Fitting a minibinder to a bacterial phospholipase

This site on a phospholipase from Pseudomonadota posed a problem of mixed chemistry. Greasy side chains lay among charged groups and exposed loop backbone, so a binder had to cover nonpolar surface without stranding polar atoms away from water. Every structure and binding effect described here was computed rather than measured.

The target sequence was: MTLSGPRRPPRSGKPPNAIVIFVHGYGADGSDLISLADHFAPVLPDALFLSPDAPGMTPHGGREWFPLTMRDPSEYKRGVEAAAPHLDRYIDAELERHSLDESRLALVGFSQGTMMSLHVGFRRPRPIAAVVGFSGLCAGAQADAVRPAPTLLVHGTHDEVLPAAFTLQASQVLGEAGIPVEWHFRPGLGHGIDGEGLGMAAVHLQTHLSKVPQV

The starting design, a helical minibinder of 68 residues, was: GKSLEELIEEYRRLKKEVEELDERIKELEKEGDPANEAEINRLIQEKHLVYFDMELTADRIKAKIKAQ

Folding the sequences together gives this model.
């Protein structure tokens, strides 16, 4: 079974030369993040933006990549490992459909979606172009993350759902695995994404997706 | 980098920290006072951060043993 969800075609109207996948958080769905494409399309006019709905349903009606109770600290690693094949198959299908490879792929996650992005993004057959993680954590060691990608992590200082300390821990884990990581705190922001964070993400995506290899 | 002995010592420290946090959480939950909900949640989040460090250290230990 292949995931589905909202999408935004390239602003230019041309065939896509890049794919950006939004990975939503626990209890949300693809509609939660697809509007972020409006902030990125001006600097990535040839990119296709995708926002798949996670495979599972929470008890309360939203979607989930994996069950998340916030009570068992081992659930994060188990969850991303169990859910990864769903996102991998979706990536495989979309890259094939548009005749692109990982060098033209970026992942942008939020919360549980960041956990997914930090797992899947370094375990593709080839290095992906970029990862952006909002308000998340890195679930487990990166010993088998063999294909680093430039990573931007952004976190609100007042996040009461996932404390900002998780982003510092993630930057340490990723750095030790040889993954280039830049991280930023947003003063006063809770569990969410603000305009400055989106601005940083736009620059990060533009930097790593706009430079097409010369033939 | 850290020696195998240093990693084992770090793992033991982190494990003890997780256990102490878990005991404190259980104490507050046993009291049943709704005023403790925020503190319980804070301690759970702290426990998860320490647990992640403990698991990372365990993986480093396994890698060090495998390399020898």
């Amino acid at each position: 079974m292949t995931l589905s969800g909202p999408r935004r075609p390239p602003r230019s109207g041309k065939p896509p030369n890049a794919i950006v996948i939004f990975v939503h958080g626990y209890g949300a769905d693809g509609s939660d993040l697809i509007s972020l494409a409006d902030h990125f399309a001006p600097v990535l006019p040839d990119a296709l933006f995708l926002s798949p709905d996670a495979p599972g349903m929470t008890p309360h009606g939203g979607r989930e990549w994996f069950p998340l109770t916030m009570r068992d600290p081992s659930e994060y690693k188990r969850g991303v490992e169990a859910a990864a094949p769903h996102l991998d198959r979706y990536i495989d299908a979309e890259l094939e459909r548009h005749s692109l490879d990982e060098s033209r792929l970026a992942l942008v996650g939020f919360s549980q979606g960041t956990m997914m992005s930090l797992h899947v993004g370094f375990r593709r057959p080839r290095p992906i172009a970029a990862v952006v993680g909002f308000s998340g954590l890195c679930a487990g060691a990166q010993a088998d993350a063999v294909r680093p990608a430039p990573t931007l992590l952004v976190h609100g200082t007042h996040d009461e759902v996932l404390p900002a300390a998780f982003t510092l821990q993630a930057s340490q884990v990723l750095g030790e695995a040889g993954i280039p990581v830049e991280w930023h705190f947003r003063p006063g922001l809770g569990h969410g994404i603000d305009g400055e964070g989106l601005g940083m993400a736009a620059v990060h995506l533009q930097t790593h997706l706009s430079k097409v290899p010369q033939v | 980098g850290k020696s195998l002995e240093e990693l084992i010592e770090e793992y033991r420290r982190l494990k003890k920290e997780v256990e102490e946090l878990d005991e404190r959480i259980k104490e507050l939950e046993k009291e049943g006072d709704p005023a403790n909900e925020a503190e319980i949640n804070r301690l759970i989040q702290e426990k998860h951060l320490v647990y992640f460090d403990m698991e990372l250290t365990a993986d480093r230990i396994k890698a060090k043993i495998k390399a020898q």

Each candidate was made from the best design so far, the template, and compared with it. All swaps were in the binder, whose second helix faced the site; every residue numbered 70 or above belonged to the target.

1. E9A+I44F changed both helices. Glu9 had no lasting contact with the target, and Ile44 only grazed its Met70. Predicted binding after E9A+I44F was stronger, and this candidate became the template. Phe44 lay against the target's Arg71, which also gained a hydrogen bond from the binder's Asn41, while His48 reached Phe166. Ala9 made no steady contact, so the new ring was the likelier cause, though the swaps were not separated.

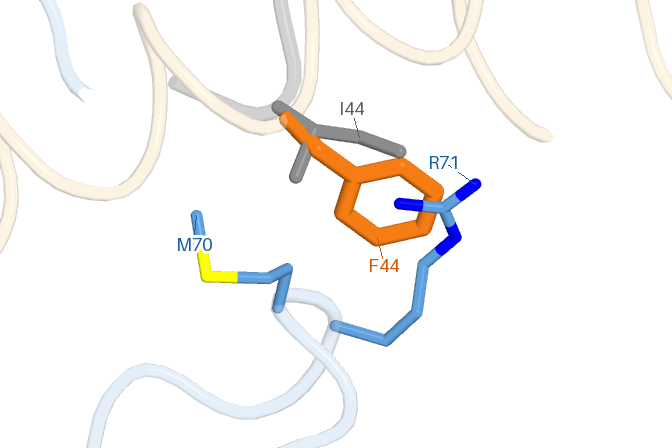
I44F, with the old side chain in gray, the new one in orange and the target's Met70 and Arg71 in blue. These views use one predicted model apiece and draw its polar contacts as dashes; the discussion ignores those that don't recur across predictions.

2. F44V put a small, branched side chain in place of the ring resting on the target's Arg71. What F44V did, basically, was reduce predicted binding. Valine still touched Arg71, and the binder's Glu29 gained a salt bridge to it, but Asn41 lost its hydrogen bond. A flat ring probably suited the arginine better.

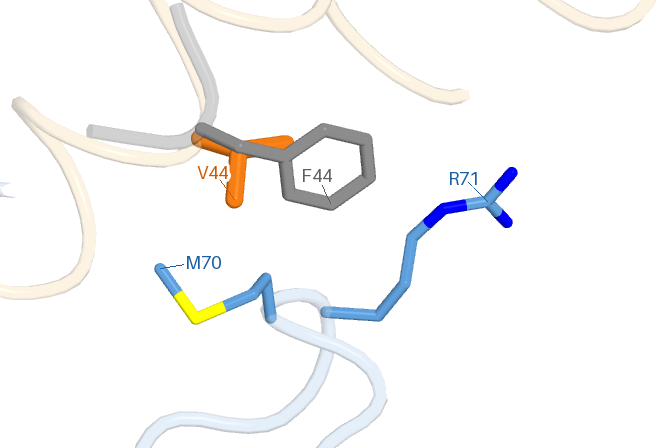
F44V beside the target's Met70 and Arg71.

3. Q45V replaced a glutamine that hydrogen-bonded to the target's backbone at Glu160 and Val161 and leaned on Pro163. The Q45V variant, as modelled, probably bound less strongly. Valine kept the proline contact, but its side chain could not donate hydrogen bonds, which likely cost more than new contacts elsewhere repaid.

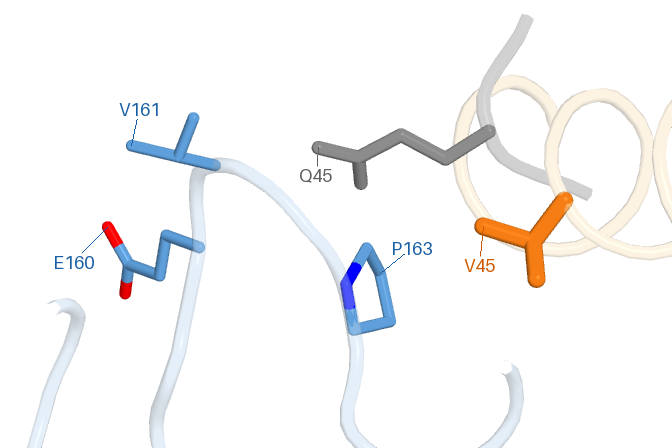
Q45V with the target's Glu160, Val161 and Pro163.

4. H48F exchanged a histidine that sat against the target's Met70, Arg71, Pro73, Tyr76 and Phe166 and hydrogen-bonded to Tyr76. In our computational screen, H48F was predicted to weaken binding. Phenylalanine added Asp72 but lost Phe166 and the hydrogen bond. Perhaps a ring fitted awkwardly here, and this one offered no polar bond in compensation.

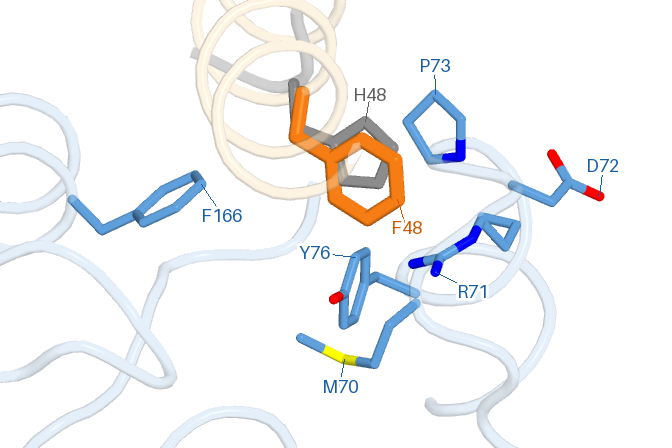
H48F among the target's Met70, Arg71, Pro73, Tyr76 and Phe166.

5. Q45R returned to the glutamine that held the target's backbone at Glu160 and Val161. Seemingly, the Q45R variant's predicted affinity was about the same as the template's, and Gln45 stayed. Arginine bonded to the Glu160 backbone and touched Pro163, suggesting that another long hydrogen-bond donor could do the job.

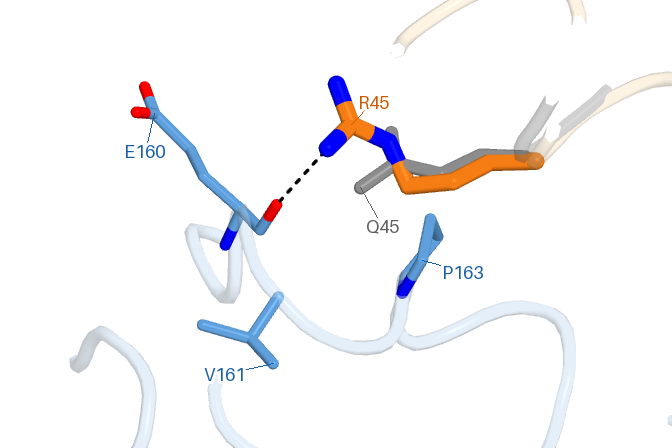
Q45R near the target's Glu160, Val161 and Pro163.

6. L49G removed the side chain of a leucine that rested on the target's Ala165 and Phe166 and whose backbone bonded to Gln169. Computed binding after L49G was far weaker. No reliable bound arrangement emerged, so new contacts could not be read. Glycine presumably left the nonpolar patch uncovered and may also have loosened the helix.

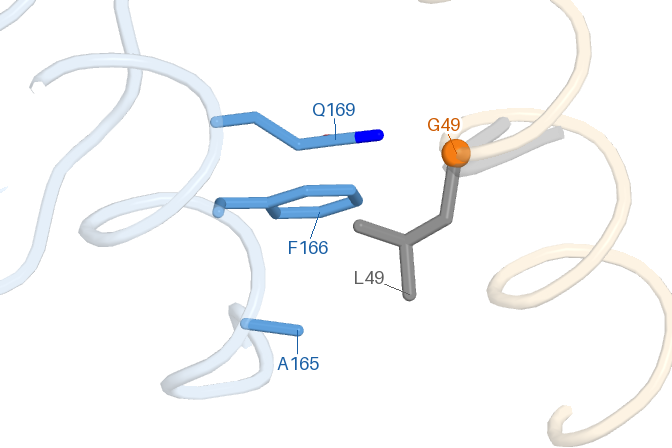
L49G with the target's Ala165, Phe166 and Gln169.

7. H48V shortened the histidine that spanned the target's Met70 loop, Tyr76 and Phe166. What H48V did, basically, was boost predicted binding, and it entered the template. Valine touched Pro73, Tyr76 and Phe166, while the binder's Phe44 spread onto Met70 and Pro73. Hydrogen bonds to Tyr76 and Arg71 disappeared, but a compact nonpolar group apparently fitted better and left room for the neighbouring ring.

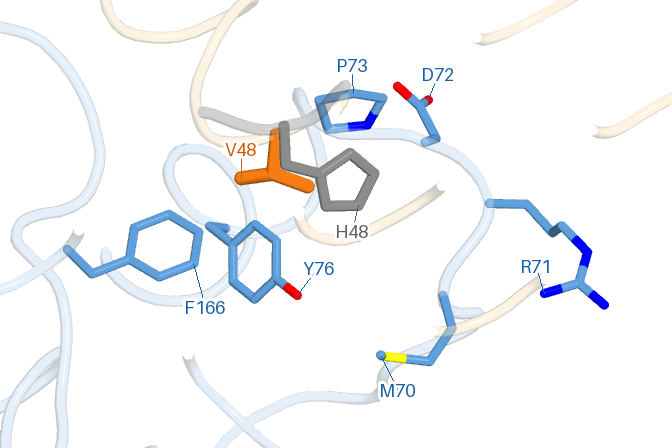
H48V amid the target's Met70, Pro73, Tyr76 and Phe166.

8. F52Y added a hydroxyl to a ring nestled among the target's Tyr76, Leu137, Ala139, Phe166 and Gln169. The F52Y variant was expected to bind about as strongly, so Phe52 remained. Tyrosine bonded to the backbone of Pro73 and Lys77 but left Leu137, Phe166 and Gln169. The polar gains plausibly just offset the lost packing.

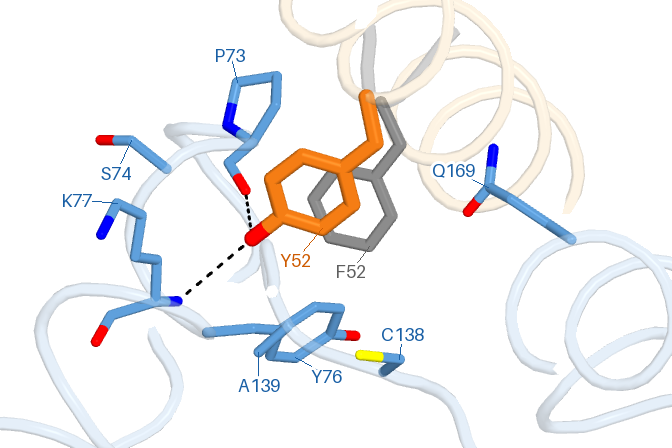
F52Y with the target's Pro73, Tyr76, Lys77, Ala139 and Gln169.

9. E29D shortened a first-helix acid that formed a salt bridge with the target's Arg71. In our computational screen, E29D was predicted to leave binding essentially unchanged, and it was not kept. Aspartate made the same bridge, so the acid's length seemed unimportant.

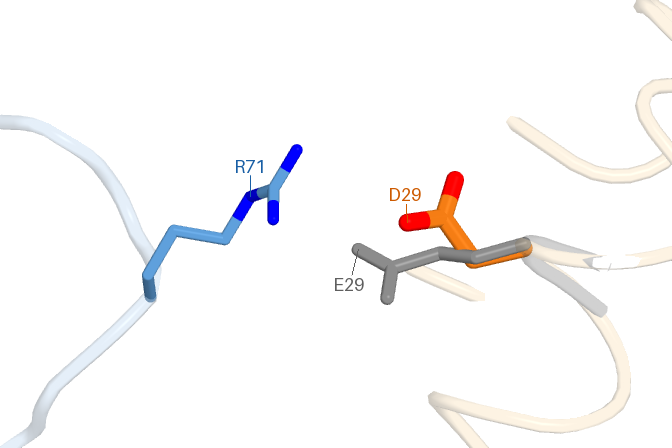
E29D and the target's Arg71.

10. I40D placed an acid at a second-helix position with no persistent target contact. Seemingly, the I40D variant's computed affinity roughly matched that of the template, which stood. Aspartate found no steady partner either, which probably explained the indifference.

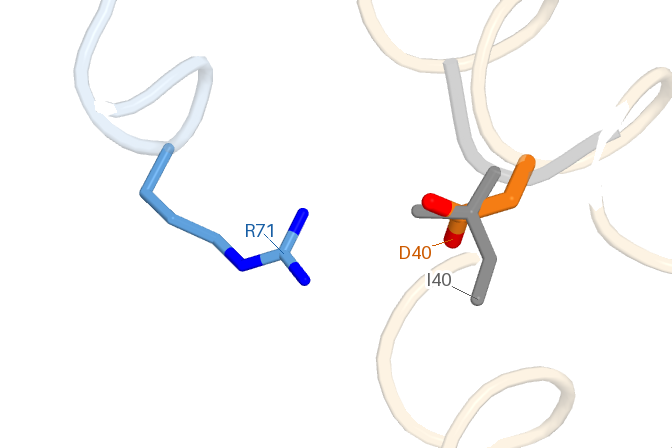
I40D shown with the target's Arg71.

11. F44W enlarged a ring that by now touched the target's Met70, Arg71, Asp72, Pro73 and Tyr76. Predicted binding after F44W was about the same, and the template stayed. Tryptophan met the same residues, so its extra area apparently bought nothing.

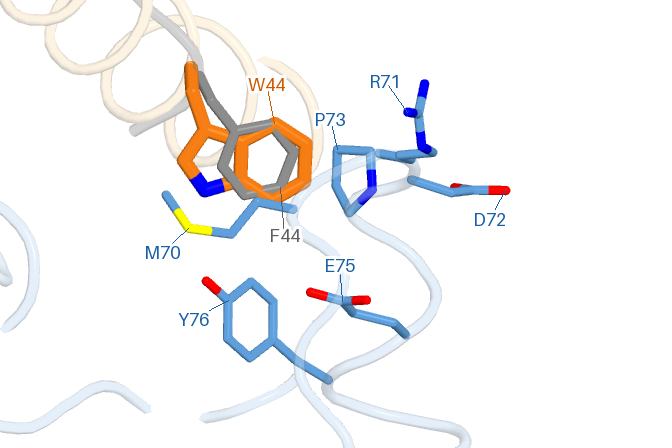
F44W alongside the target's Met70 through Pro73 and Tyr76.

12. F44Y added a hydroxyl to that same ring on the target's Met70 loop. What F44Y did, basically, was boost modelled binding, and it was carried forward. Tyrosine's contacts narrowed to Arg71, while the binder's Asn41 and Gln45 regained hydrogen bonds to Arg71 and the Glu160 backbone, respectively. The hydroxyl had no evident partner, so the benefit may have come from better seating of the helix.

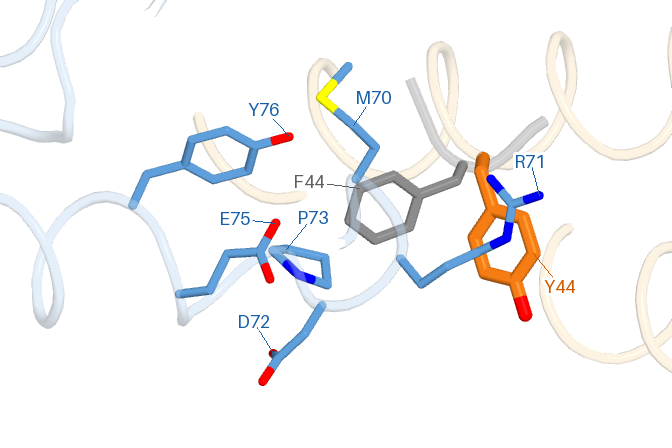
F44Y with the target's Met70 through Pro73 and Tyr76.

13. K47F made an aromatic residue of a lysine lying against the target's Pro73. The K47F variant, by prediction, probably bound less strongly. Phenylalanine also touched Pro73. Asn41 lost its bond to Arg71, but other contacts appeared, so the contacts gave no clear explanation.

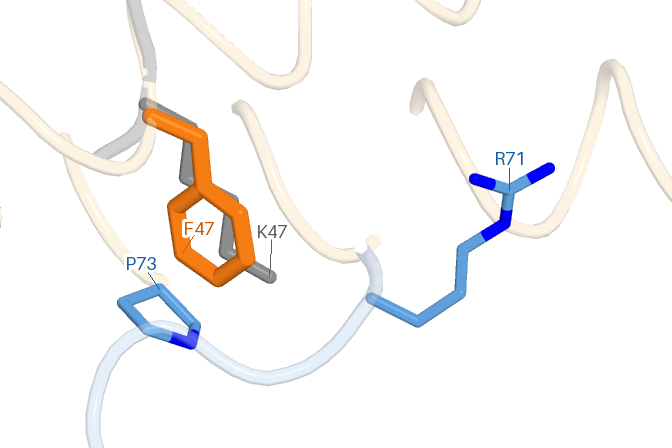
K47F beside the target's Arg71 and Pro73.

14. L49K put a charge where leucine met the target's Ala165, Phe166 and Gln169. In our computational screen, L49K was predicted to weaken binding greatly. The binder could not be placed with any certainty. Since lysine is comfortable in helices, this result and the glycine one together pointed to a need for nonpolar packing here.

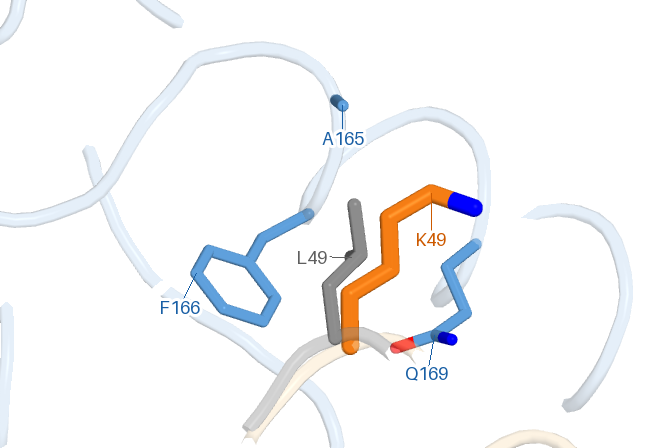
L49K with the target's Ala165, Phe166 and Gln169.

15. E37V+L56A replaced an acid paired with the target's Arg71 and trimmed a leucine touching its Ala141 and Val173. Seemingly, this variant's predicted affinity was far lower than the template's. Neither new residue held a contact, and the bonds from Asn41 to Arg71 and Gln45 to Glu160 vanished. Either the lost salt bridge or the lost packing, or both, could have been responsible.

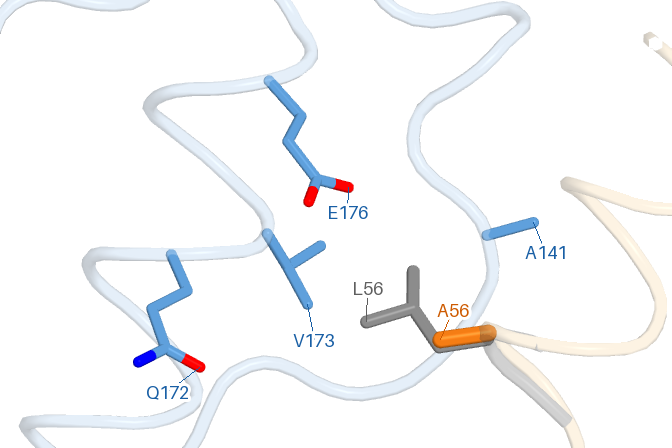
L56A with the target's Ala141, Gln172, Val173 and Glu176.

16. V48H put histidine back where valine touched the target's Pro73, Tyr76 and Phe166. Computed binding after V48H was weaker. Histidine reached Met70, Arg71 and Asp72 and bonded to Tyr76, but gave up Phe166. Again, a compact fit seemed to matter more than a wide reach.

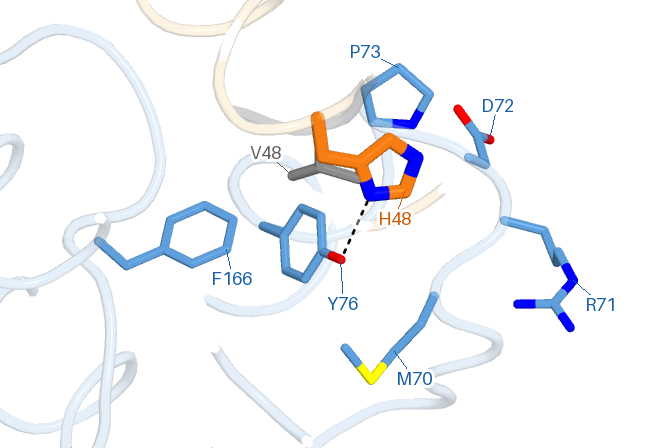
V48H among the target's Met70 through Pro73, Tyr76 and Phe166.

17. L56Y enlarged the leucine on the target's Ala141 and Val173. The L56Y variant, as modelled, probably bound about as strongly, and Leu56 was retained. Tyrosine kept both contacts, added Gly140 and Gln169, and bonded to the Cys138 backbone. The cost of taking its hydroxyl out of water may have cancelled those gains.

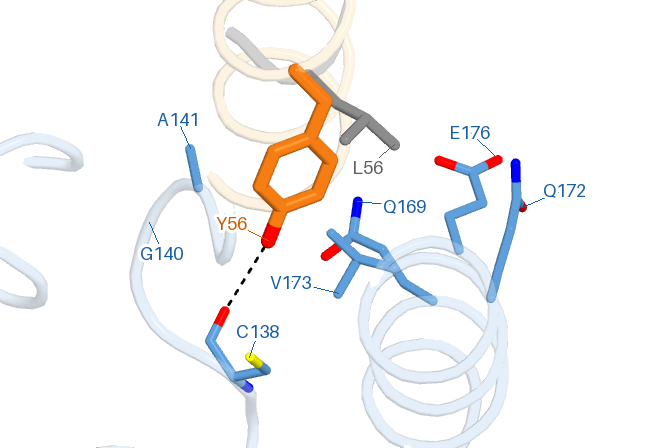
L56Y with the target's Cys138, Gly140, Ala141, Gln169 and Val173.

18. Y44E substituted an acid for the ring on the target's Arg71. The Y44E variant was expected to bind far less strongly. Glutamate touched Arg71 without forming a salt bridge, and the binder's Leu56 lost Val173. From this position, the arginine apparently favored an aromatic face over an opposite charge.

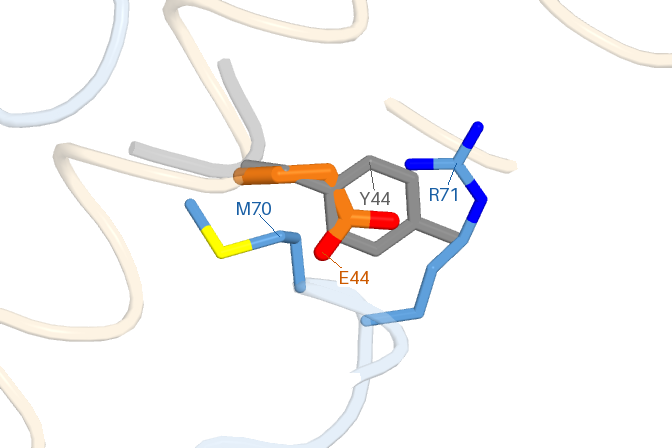
Y44E beside the target's Met70 and Arg71.

The best design overall was candidate 12, carrying E9A+I44Y+H48V relative to the start. It was predicted to bind far more strongly than the starting design, and its interface was modelled with confidence.

Its sequence was: GKSLEELIAEYRRLKKEVEELDERIKELEKEGDPANEAEINRLYQEKVLVYFDMELTADRIKAKIKAQ

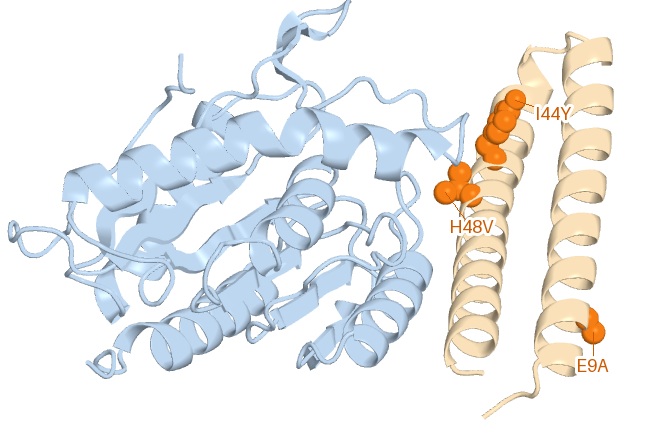
The whole final complex, with the target in pale blue, the binder in pale orange and the side chains changed by E9A+I44Y+H48V as orange spheres.

The predictions favored a helix with a nonpolar middle and polar bonds around it. On the binder, they preferred an aromatic ring at 44, best of all tyrosine, against the target's Arg71; a compact valine at 48 against Pro73, Tyr76 and Phe166; and leucine at 49 over Ala165 and Phe166. Position 45 wanted a long hydrogen-bond donor for the backbone at Glu160. Phenylalanine or tyrosine served at 52, and leucine or tyrosine at 56.

Around that core, the binder's Glu37 and Asn41 engaged Arg71, Asp53 bonded to Gln169, and Arg60 paired with Glu176, though none was tested alone. The predictions argued against glycine or lysine at 49, an acid or valine at 44, valine at 45, rings at 47 or 48, and losing Glu37 and Leu56 together. Extra contacts alone did not reliably raise predicted affinity; matching each patch in shape and chemistry seemed to count for more.